The starting design was a 90-residue helical minibinder, modelled against lactoylglutathione lyase at a site made of loops and neighbouring strands.

Target: MRYLHTMIRVVDLDASIKFYTQGLGFKLVKKNDYEADRFSLAFLEADQDEGRSTQIELTHNWDTKSYERGNAYGHVAYAVDSIDELQAKLKQAGYDLSWGPGKTPDGKTKMAFVDDPDGYEIELLEYR

Starting design: MTLLEEAEEFIRVLREAAAQGRYLDTLAAQRKFWKRLLRARKEGTPGEQAFAEEMLAHFSKFLEKGLGPENQDEFIVDAARAAAAYRRSQ

Folding the sequences together gives this model.
């Protein structure tokens, strides 16, 4: 069994692609429009996941303007080399962290959060 | 809710978690209040901006030290003092 992707629904596919590529440095792997069913899919992978096919799937339903995300789901997490460098890149692209930088309770691991354009929370860890 | 009301609710959540030893359960509340402070710093009244800056300074000090119980308890004290001073200025 191998992990492939997490799917999220987004209201503005171009804004989401921009955030993940220009903000977080992800690669757009594939984008397809399904005109008969009026939706689009975009698959993106984090820079260190190249060749692993571990991806985020963005689903854009053309006729949907908003979603109820609820309060039960949490977030996905990514290991990063440097949160400070990523924050600088985020700021240059017009984004910022939604919490942090901070440290885990043992003081050993730097962590932060960023929100995507739809408010999906992303955990960032300087995991070695 | 007003910025003051949100700060007071946040402090209650942290105190309740501390009393029950559930310090890690506060991350969702921390993210919510942190985002509210960022919005106040950007778009608030001058009083809200000043309060948000003070609260973010205490919050950042806590986060730099780490999310451990002692650091969170110190932050709760500092946050409560800042909120009380802001309440008196309203």
């Amino acid at each position: 069994m191998r992990y492939l992707h997490t799917m999220i629904r987004v209201v503005d596919l171009d804004a989401s692609i921009k955030f993940y590529t220009q903000g977080l440095g992800f690669k757009l792997v594939k984008k397809n429009d399904y005109e008969a069913d009026r939706f689009s899919l975009a698959f993106l992978e984090a820079d260190q996941d190249e060749g692993r096919s571990t991806q985020i799937e963005l689903t854009h339903n053309w006729d949907t303007k908003s979603y109820e995300r609820g309060n039960a789901y949490g977030h996905v997490a990514y290991a990063v080399d440097s949160i400070d460098e990523l924050q600088a890149k985020l700021k240059q692209a017009g984004y910022d962290l939604s919490w942090g930088p901070g440290k885990t309770p043992d003081g050993k691991t730097k962590m932060a959060f960023v929100d995507d354009p739809d408010g999906y929370e992303i955990e960032l860890l300087e995991y070695r | 809710m007003t910025l003051l009301e949100e700060a007071e609710e946040f402090i209650r959540v942290l105190r309740e978690a501390a009393a029950q030893g559930r310090y890690l359960d506060t991350l969702a509340a921390q993210r919510k209040f942190w985002k509210r402070l960022l919005r106040a710093r950007k778009e608030g009244t001058p009083g809200e901006q000043a309060f948000a800056e003070e609260m973010l300074a205490h919050f950042s000090k806590f986060l730099e030290k780490g999310l451990g119980p002692e650091n969170q308890d110190e932050f709760i004290v500092d946050a409560a003092r800042a909120a009380a001073a802001y309440r008196r200025s309203q």

All structures and changes in binding were computed, not measured. In binder helix 2, L27, R31 and W34 rested against target W99, and Q30 hydrogen-bonded to it. Binder R31 formed a salt bridge with target E121, and K35 with D115 and E121. Binder L63 in helix 3 and L67 in the following loop also lay against W99 and made backbone hydrogen bonds with target K103. Binder L24 and L67 met target P105. Each round's swaps were made on the best design so far, the incumbent.

Round 1 built L24N+L27I+L67Q, predicted to be the weaker binder. Binder N24 added a hydrogen bond to the backbone of target P105, and I27 reached P105 as well as W99. However, the polar Q67 only grazed the target, and both L63 and position 67 lost their backbone bonds to target K103, which may have outweighed the gains.

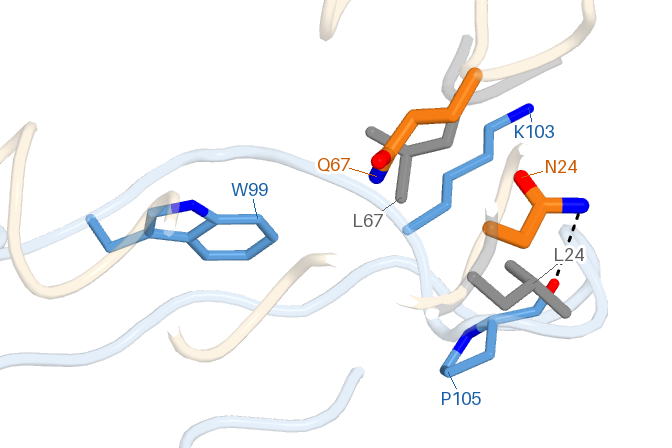
L67Q and L24N near target W99, K103 and P105, with the old binder laid onto the new pose; old side chains are gray, new ones orange and target residues blue. Only one of the repeated predictions is pictured each time, with dashes for its possible hydrogen bonds; the text goes by what most predictions agree on, which may be fewer bonds.

In round 2, F59L+L63Y was expected to fall far behind the incumbent. The model could not place it reliably. Binder L63 had fitted against target W99 and P101, where a bulky tyrosine may not fit, although the helix 3 neighbour F59 changed too.

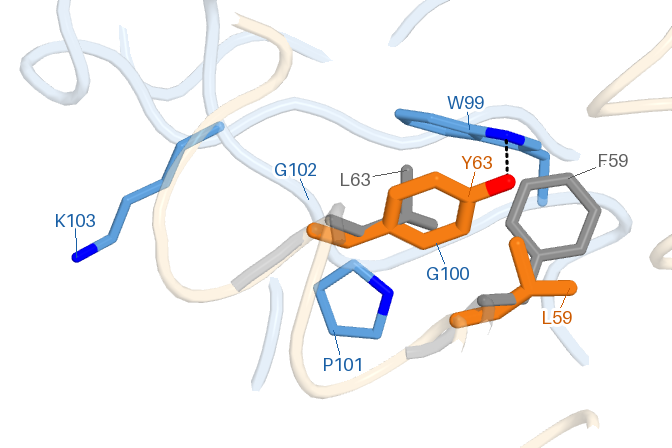
L63Y and F59L beside target W99 through K103.

Given F59W in round 3, the model expected diminished binding. Either ring only brushed target W99, but binder L27 and Q30 lost their contacts with W99, and L67 its backbone bond to K103. The larger ring probably disturbed the residues around it.

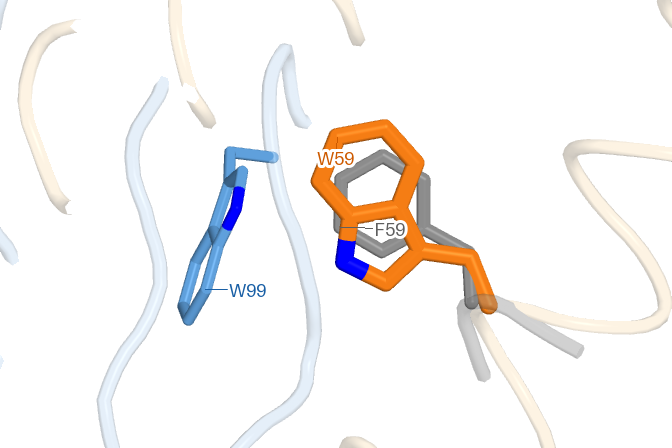
F59W beside target W99.

Round 4's R31Y+L63V+G66N was predicted to bind far less tightly. No dependable pose emerged. Tyrosine could not keep binder R31's salt bridge to target E121, valine shortened the side chain facing W99, and asparagine replaced a flexible loop glycine near K103 and T104. Any of these could have contributed.

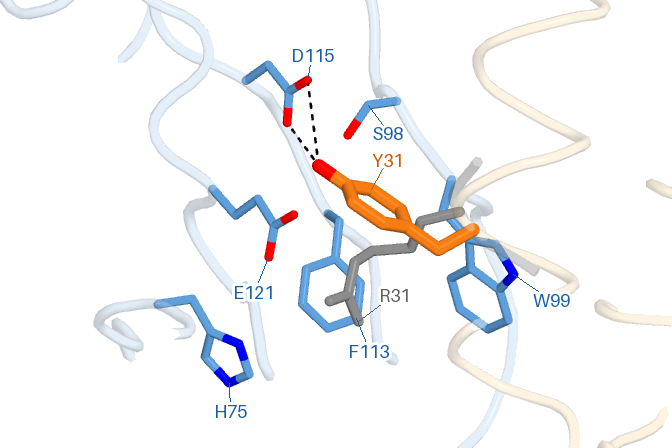
R31Y with target W99, F113, D115 and E121.

Round 5 built R31E+K35I+L63Q, a far weaker binder by prediction. Its placement was uncertain. The swaps removed the binder's positive partners for target D115 and E121, added a like charge in their vicinity, and made the leucine facing W99 polar.

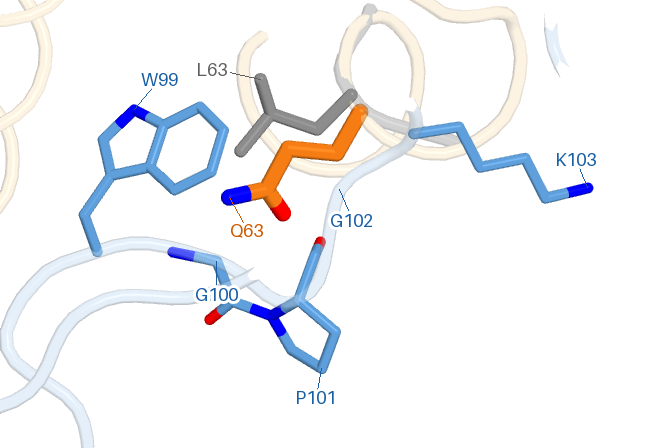
L63Q near target W99 through K103, with the variant laid onto the earlier design's pose.

In round 6, L24M+G68A was expected to come out ahead, and it became the incumbent. Binder M24 lay against target P105 as leucine had, and A68, like glycine, only skimmed it. Binder R31 lost its close packing with target E121. The contacts did not explain the gain, though a more adaptable side chain at 24 or a stiffer loop at 68 might.

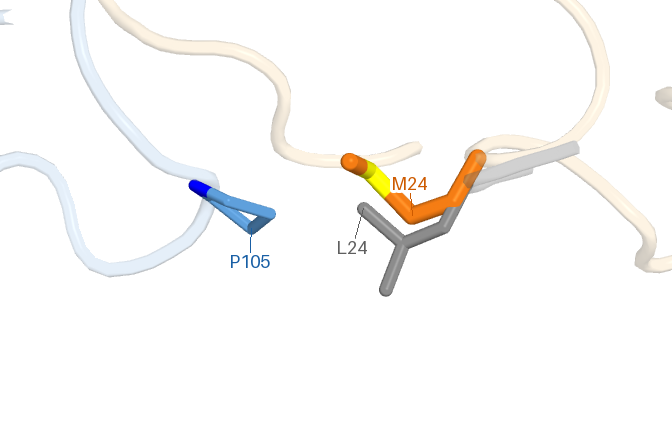
L24M beside target P105.

Given K35R+A68R in round 7, the model expected greatly diminished binding. Yet binder R35 bridged to both target D115 and E121, where the incumbent's lysine reached only D115. Binder R68 settled against target P105, and R31 regained its packing with E121. These added contacts left the loss unexplained.

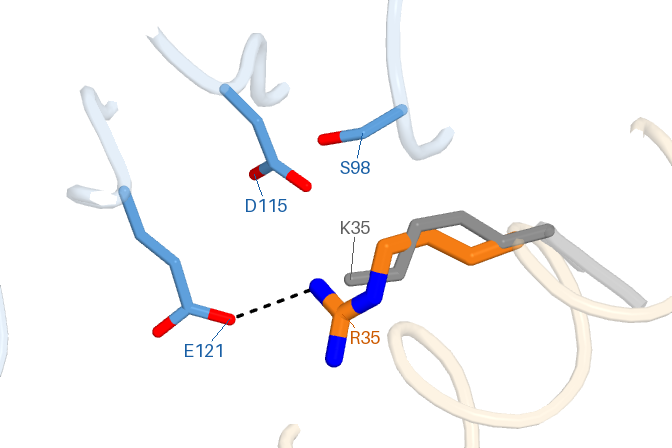
K35R with target S98, D115 and E121.

Round 8's F59M was predicted to bind less tightly. Binder F59 had been at the fringe of target W99, and methionine made no lasting target contact. Since both a larger ring and a flexible chain fared worse, phenylalanine may have been the right size and shape to support the binding face.

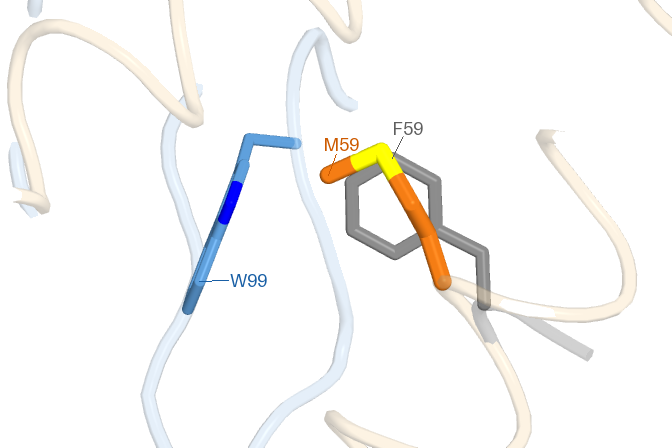
F59M near target W99.

Round 9 built L27M, predicted to be the stronger binder, and the swap was kept. Binder M27 still rested on target W99, while R31 recovered its packing with target E121. The unbranched methionine may have fitted the indole ring more easily and let the nearby arginine settle.

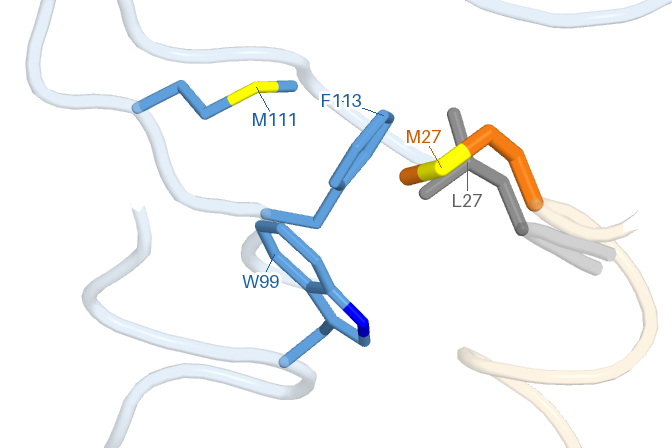
L27M with target W99, M111 and F113.

In round 10, W34Y+E43N+A79V was expected to trail the incumbent. Binder Y34 kept tryptophan's contacts with target S98 and W99 but lost G100, while K35 regained its salt bridge to E121. Binder positions 43 in helix 2 and 79 in helix 4 had no lasting target contact, so any effect from them was presumably indirect.

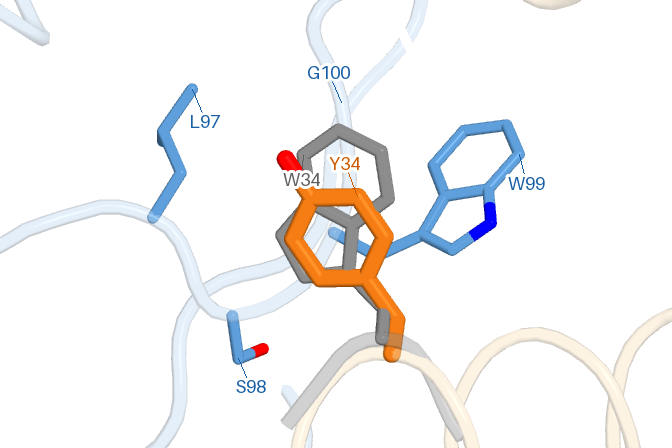
W34Y with target L97, S98, W99 and G100.

Given E64H+K65L+L67K in round 11, the model expected much poorer binding. Binder K67 reached target P105 and hydrogen-bonded to the K103 backbone, but lost leucine's contact with W99 and its backbone-to-backbone bond. In helix 3, H64 remained marginal and L65 lost a faint contact with target G107. New contacts from binder M27 to target M111 and from K35 to E121 evidently did not compensate.

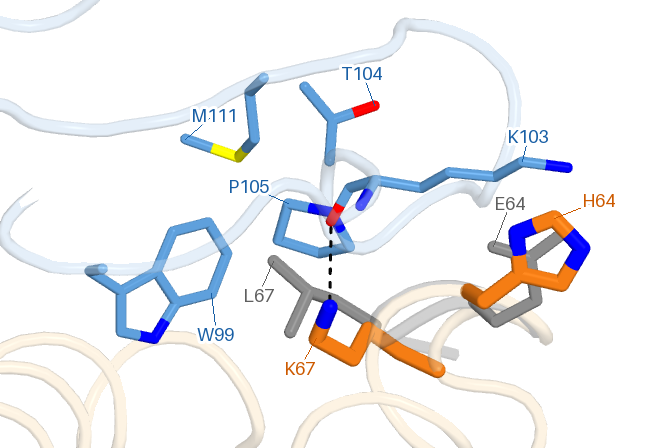
L67K and E64H with target W99, K103, T104 and P105.

Round 12's Q30R was predicted to bind far less tightly. The model found no reliable arrangement. Binder Q30 had hydrogen-bonded to target W99, and this lone swap suggested that a longer, charged side chain could not stand in for the neutral amide.

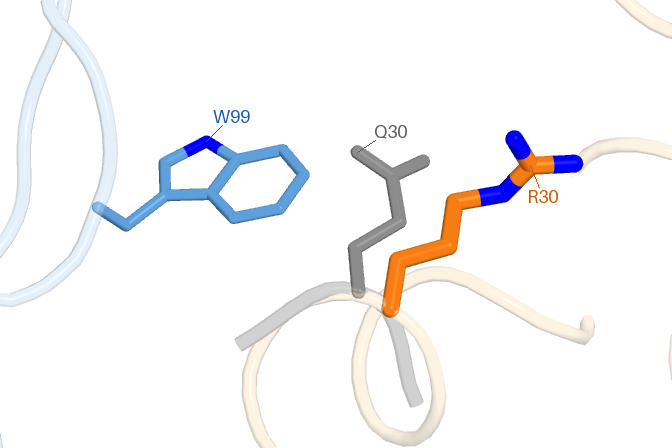
Q30R beside target W99.

Round 13 built A28P+W34Y+Q72F, which was modelled as the stronger binder and became the incumbent. Binder Y34 lay against target S98 and W99 and this time hydrogen-bonded to the G100 backbone, while K35 regained its bridge to E121. Neither P28 in helix 2 nor F72 in helix 4 held a target contact. Because W34Y had also appeared in the losing round 10 variant, these partners may have helped position the tyrosine, but no swap could be credited alone.

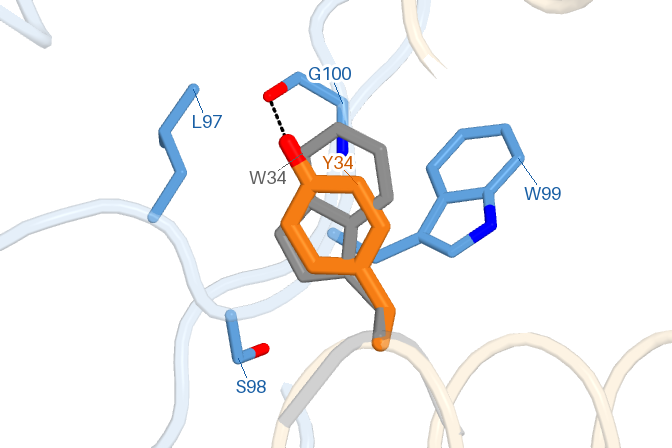
W34Y with target L97, S98, W99 and G100.

In round 14, M24L+L67M was expected to finish behind the incumbent. Binder L24 still met target P105, M67 covered W99 and P105, and L38 gained contact with S98. Position 67, however, lost its backbone bond to target K103. That loss, or the reversal of L24M, could account for the decline.

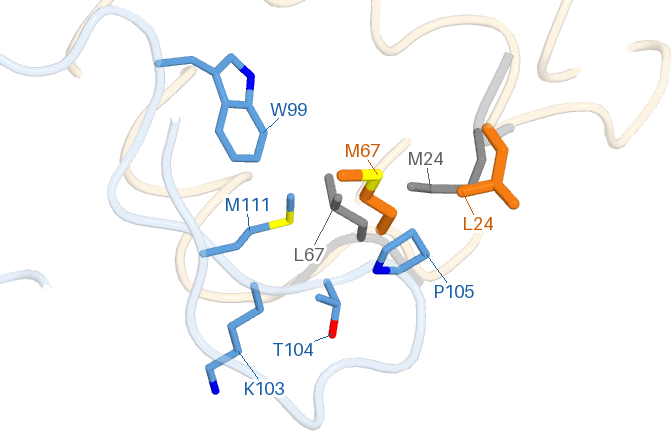
L67M and M24L with target W99, K103 and P105.

Given Q30Y+F59L+L67I in round 15, the model expected sharply reduced binding. It could not settle on a pose. All the swaps bordered target W99, and included losing the amide at binder position 30 and moving the side-chain branch at 67 closer to the backbone that bonded to K103.

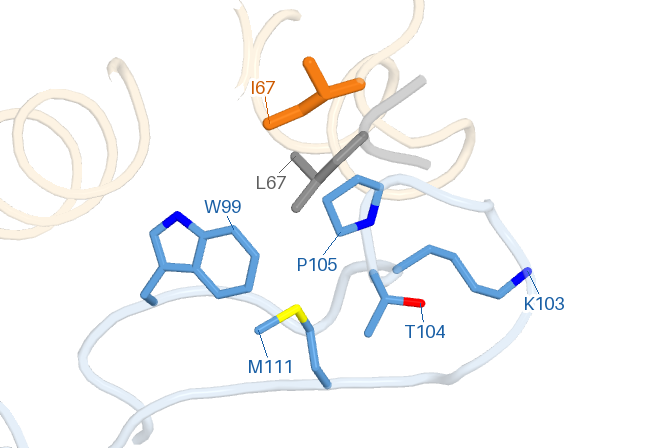
L67I with target W99, K103 and P105.

Round 16's R31V+L67V was predicted to bind far less tightly. Its pose was again unreliable. Binder R31 had laid its long chain against target W99 and F113 while pairing with E121. Valine offered neither that reach nor the charge, and at 67 it probably covered less of W99 and P105.

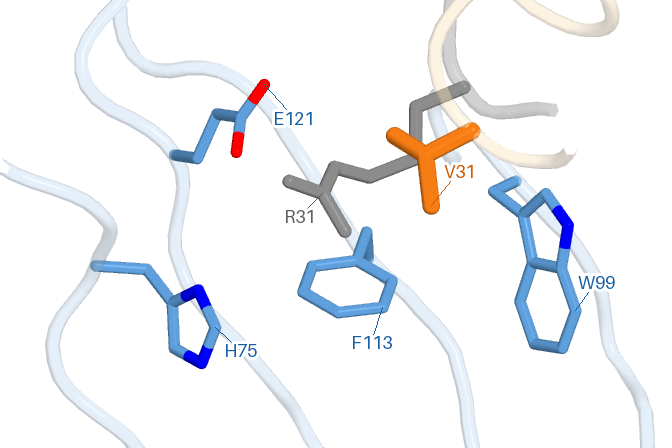
R31V with target H75, W99, F113 and E121.

Round 17 built E43N, predicted to be neither appreciably stronger nor weaker, so the incumbent stayed. Neither side chain at this binder position held a target contact. The result hinted that E43N had not caused the loss in round 10, although the background differed.

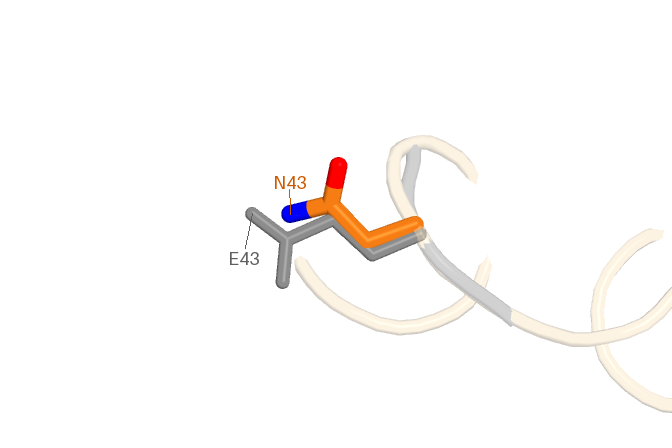
E43N, with no target residue close enough to be drawn.

In round 18, Y34H+L38Y+E64Q was expected to land far behind. No trustworthy pose was obtained. The shorter histidine may have missed binder Y34's bond to target G100, and tyrosine at 38 added bulk near target L97 and S98. Binder E64 had bonded to target K103 through its backbone, which glutamine could in principle also do.

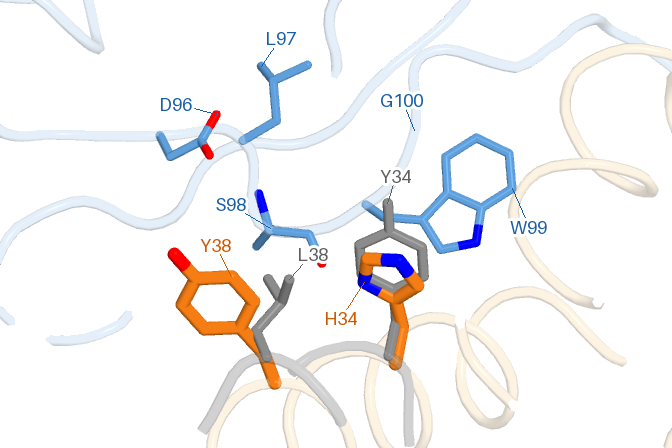
Y34H and L38Y beside target D96 through G100.

Given Y34T+L63M+L67M in round 19, the model expected greatly diminished binding. Binder T34 hydrogen-bonded to the backbone of target S98 but gave up the ring's contacts with S98, W99 and G100. Binder M63 kept its backbone bond to target K103 and added contact with G100, and L38 reached S98, but M67 again lacked its K103 bond. The drop exceeded that in round 14, which also included L67M, suggesting a cost from losing the ring or from changing L63.

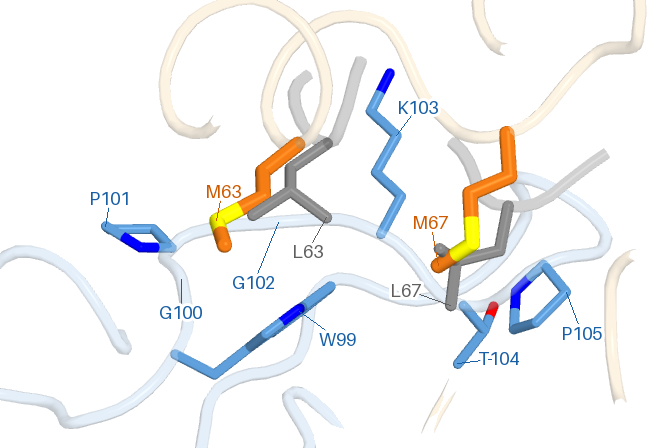
L63M and L67M beside target W99 through P105.

The best design was the round 13 variant, carrying L24M+L27M+A28P+W34Y+G68A+Q72F. It was predicted to bind far better than the start, with a confidently modelled interface.

Final design: MTLLEEAEEFIRVLREAAAQGRYMDTMPAQRKFYKRLLRARKEGTPGEQAFAEEMLAHFSKFLEKGLAPENFDEFIVDAARAAAAYRRSQ

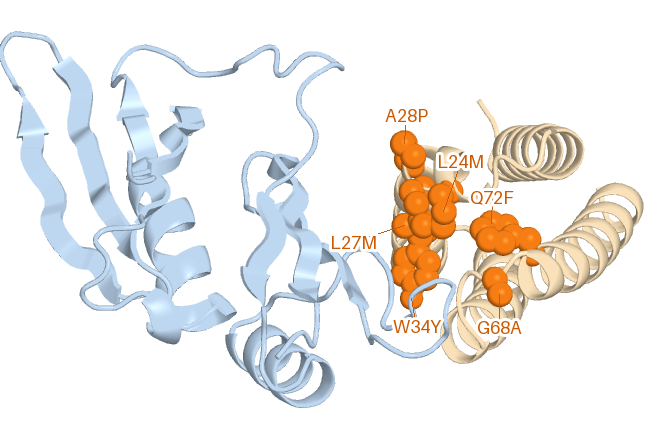
The final complex, with the target pale blue, the binder pale orange and side chains that differ from the start as orange spheres.

Against this target, the predictions favored enclosing W99 while holding the K103 loop through backbone hydrogen bonds. On the binder, that meant methionine at 27, a neutral amide at 30 and an aromatic ring at 34, with tyrosine able to reach the target G100 backbone. Phenylalanine suited position 59 despite its slight target contact. Methionine at 24 covered target P105, and R31 and K35 supplied positive charge for target E121 and D115. Leucine was favored at 63 and 67, and every variant replacing either lost ground, though always alongside other swaps.

The predictions argued against arginine at binder position 30, tryptophan or methionine at 59, and combinations that removed R31, the ring at 34 or the backbone bonds to target K103. They also gave no reason to pursue extra contacts for their own sake, since the arginine pair at 35 and 68 added contacts yet was expected to bind far worse.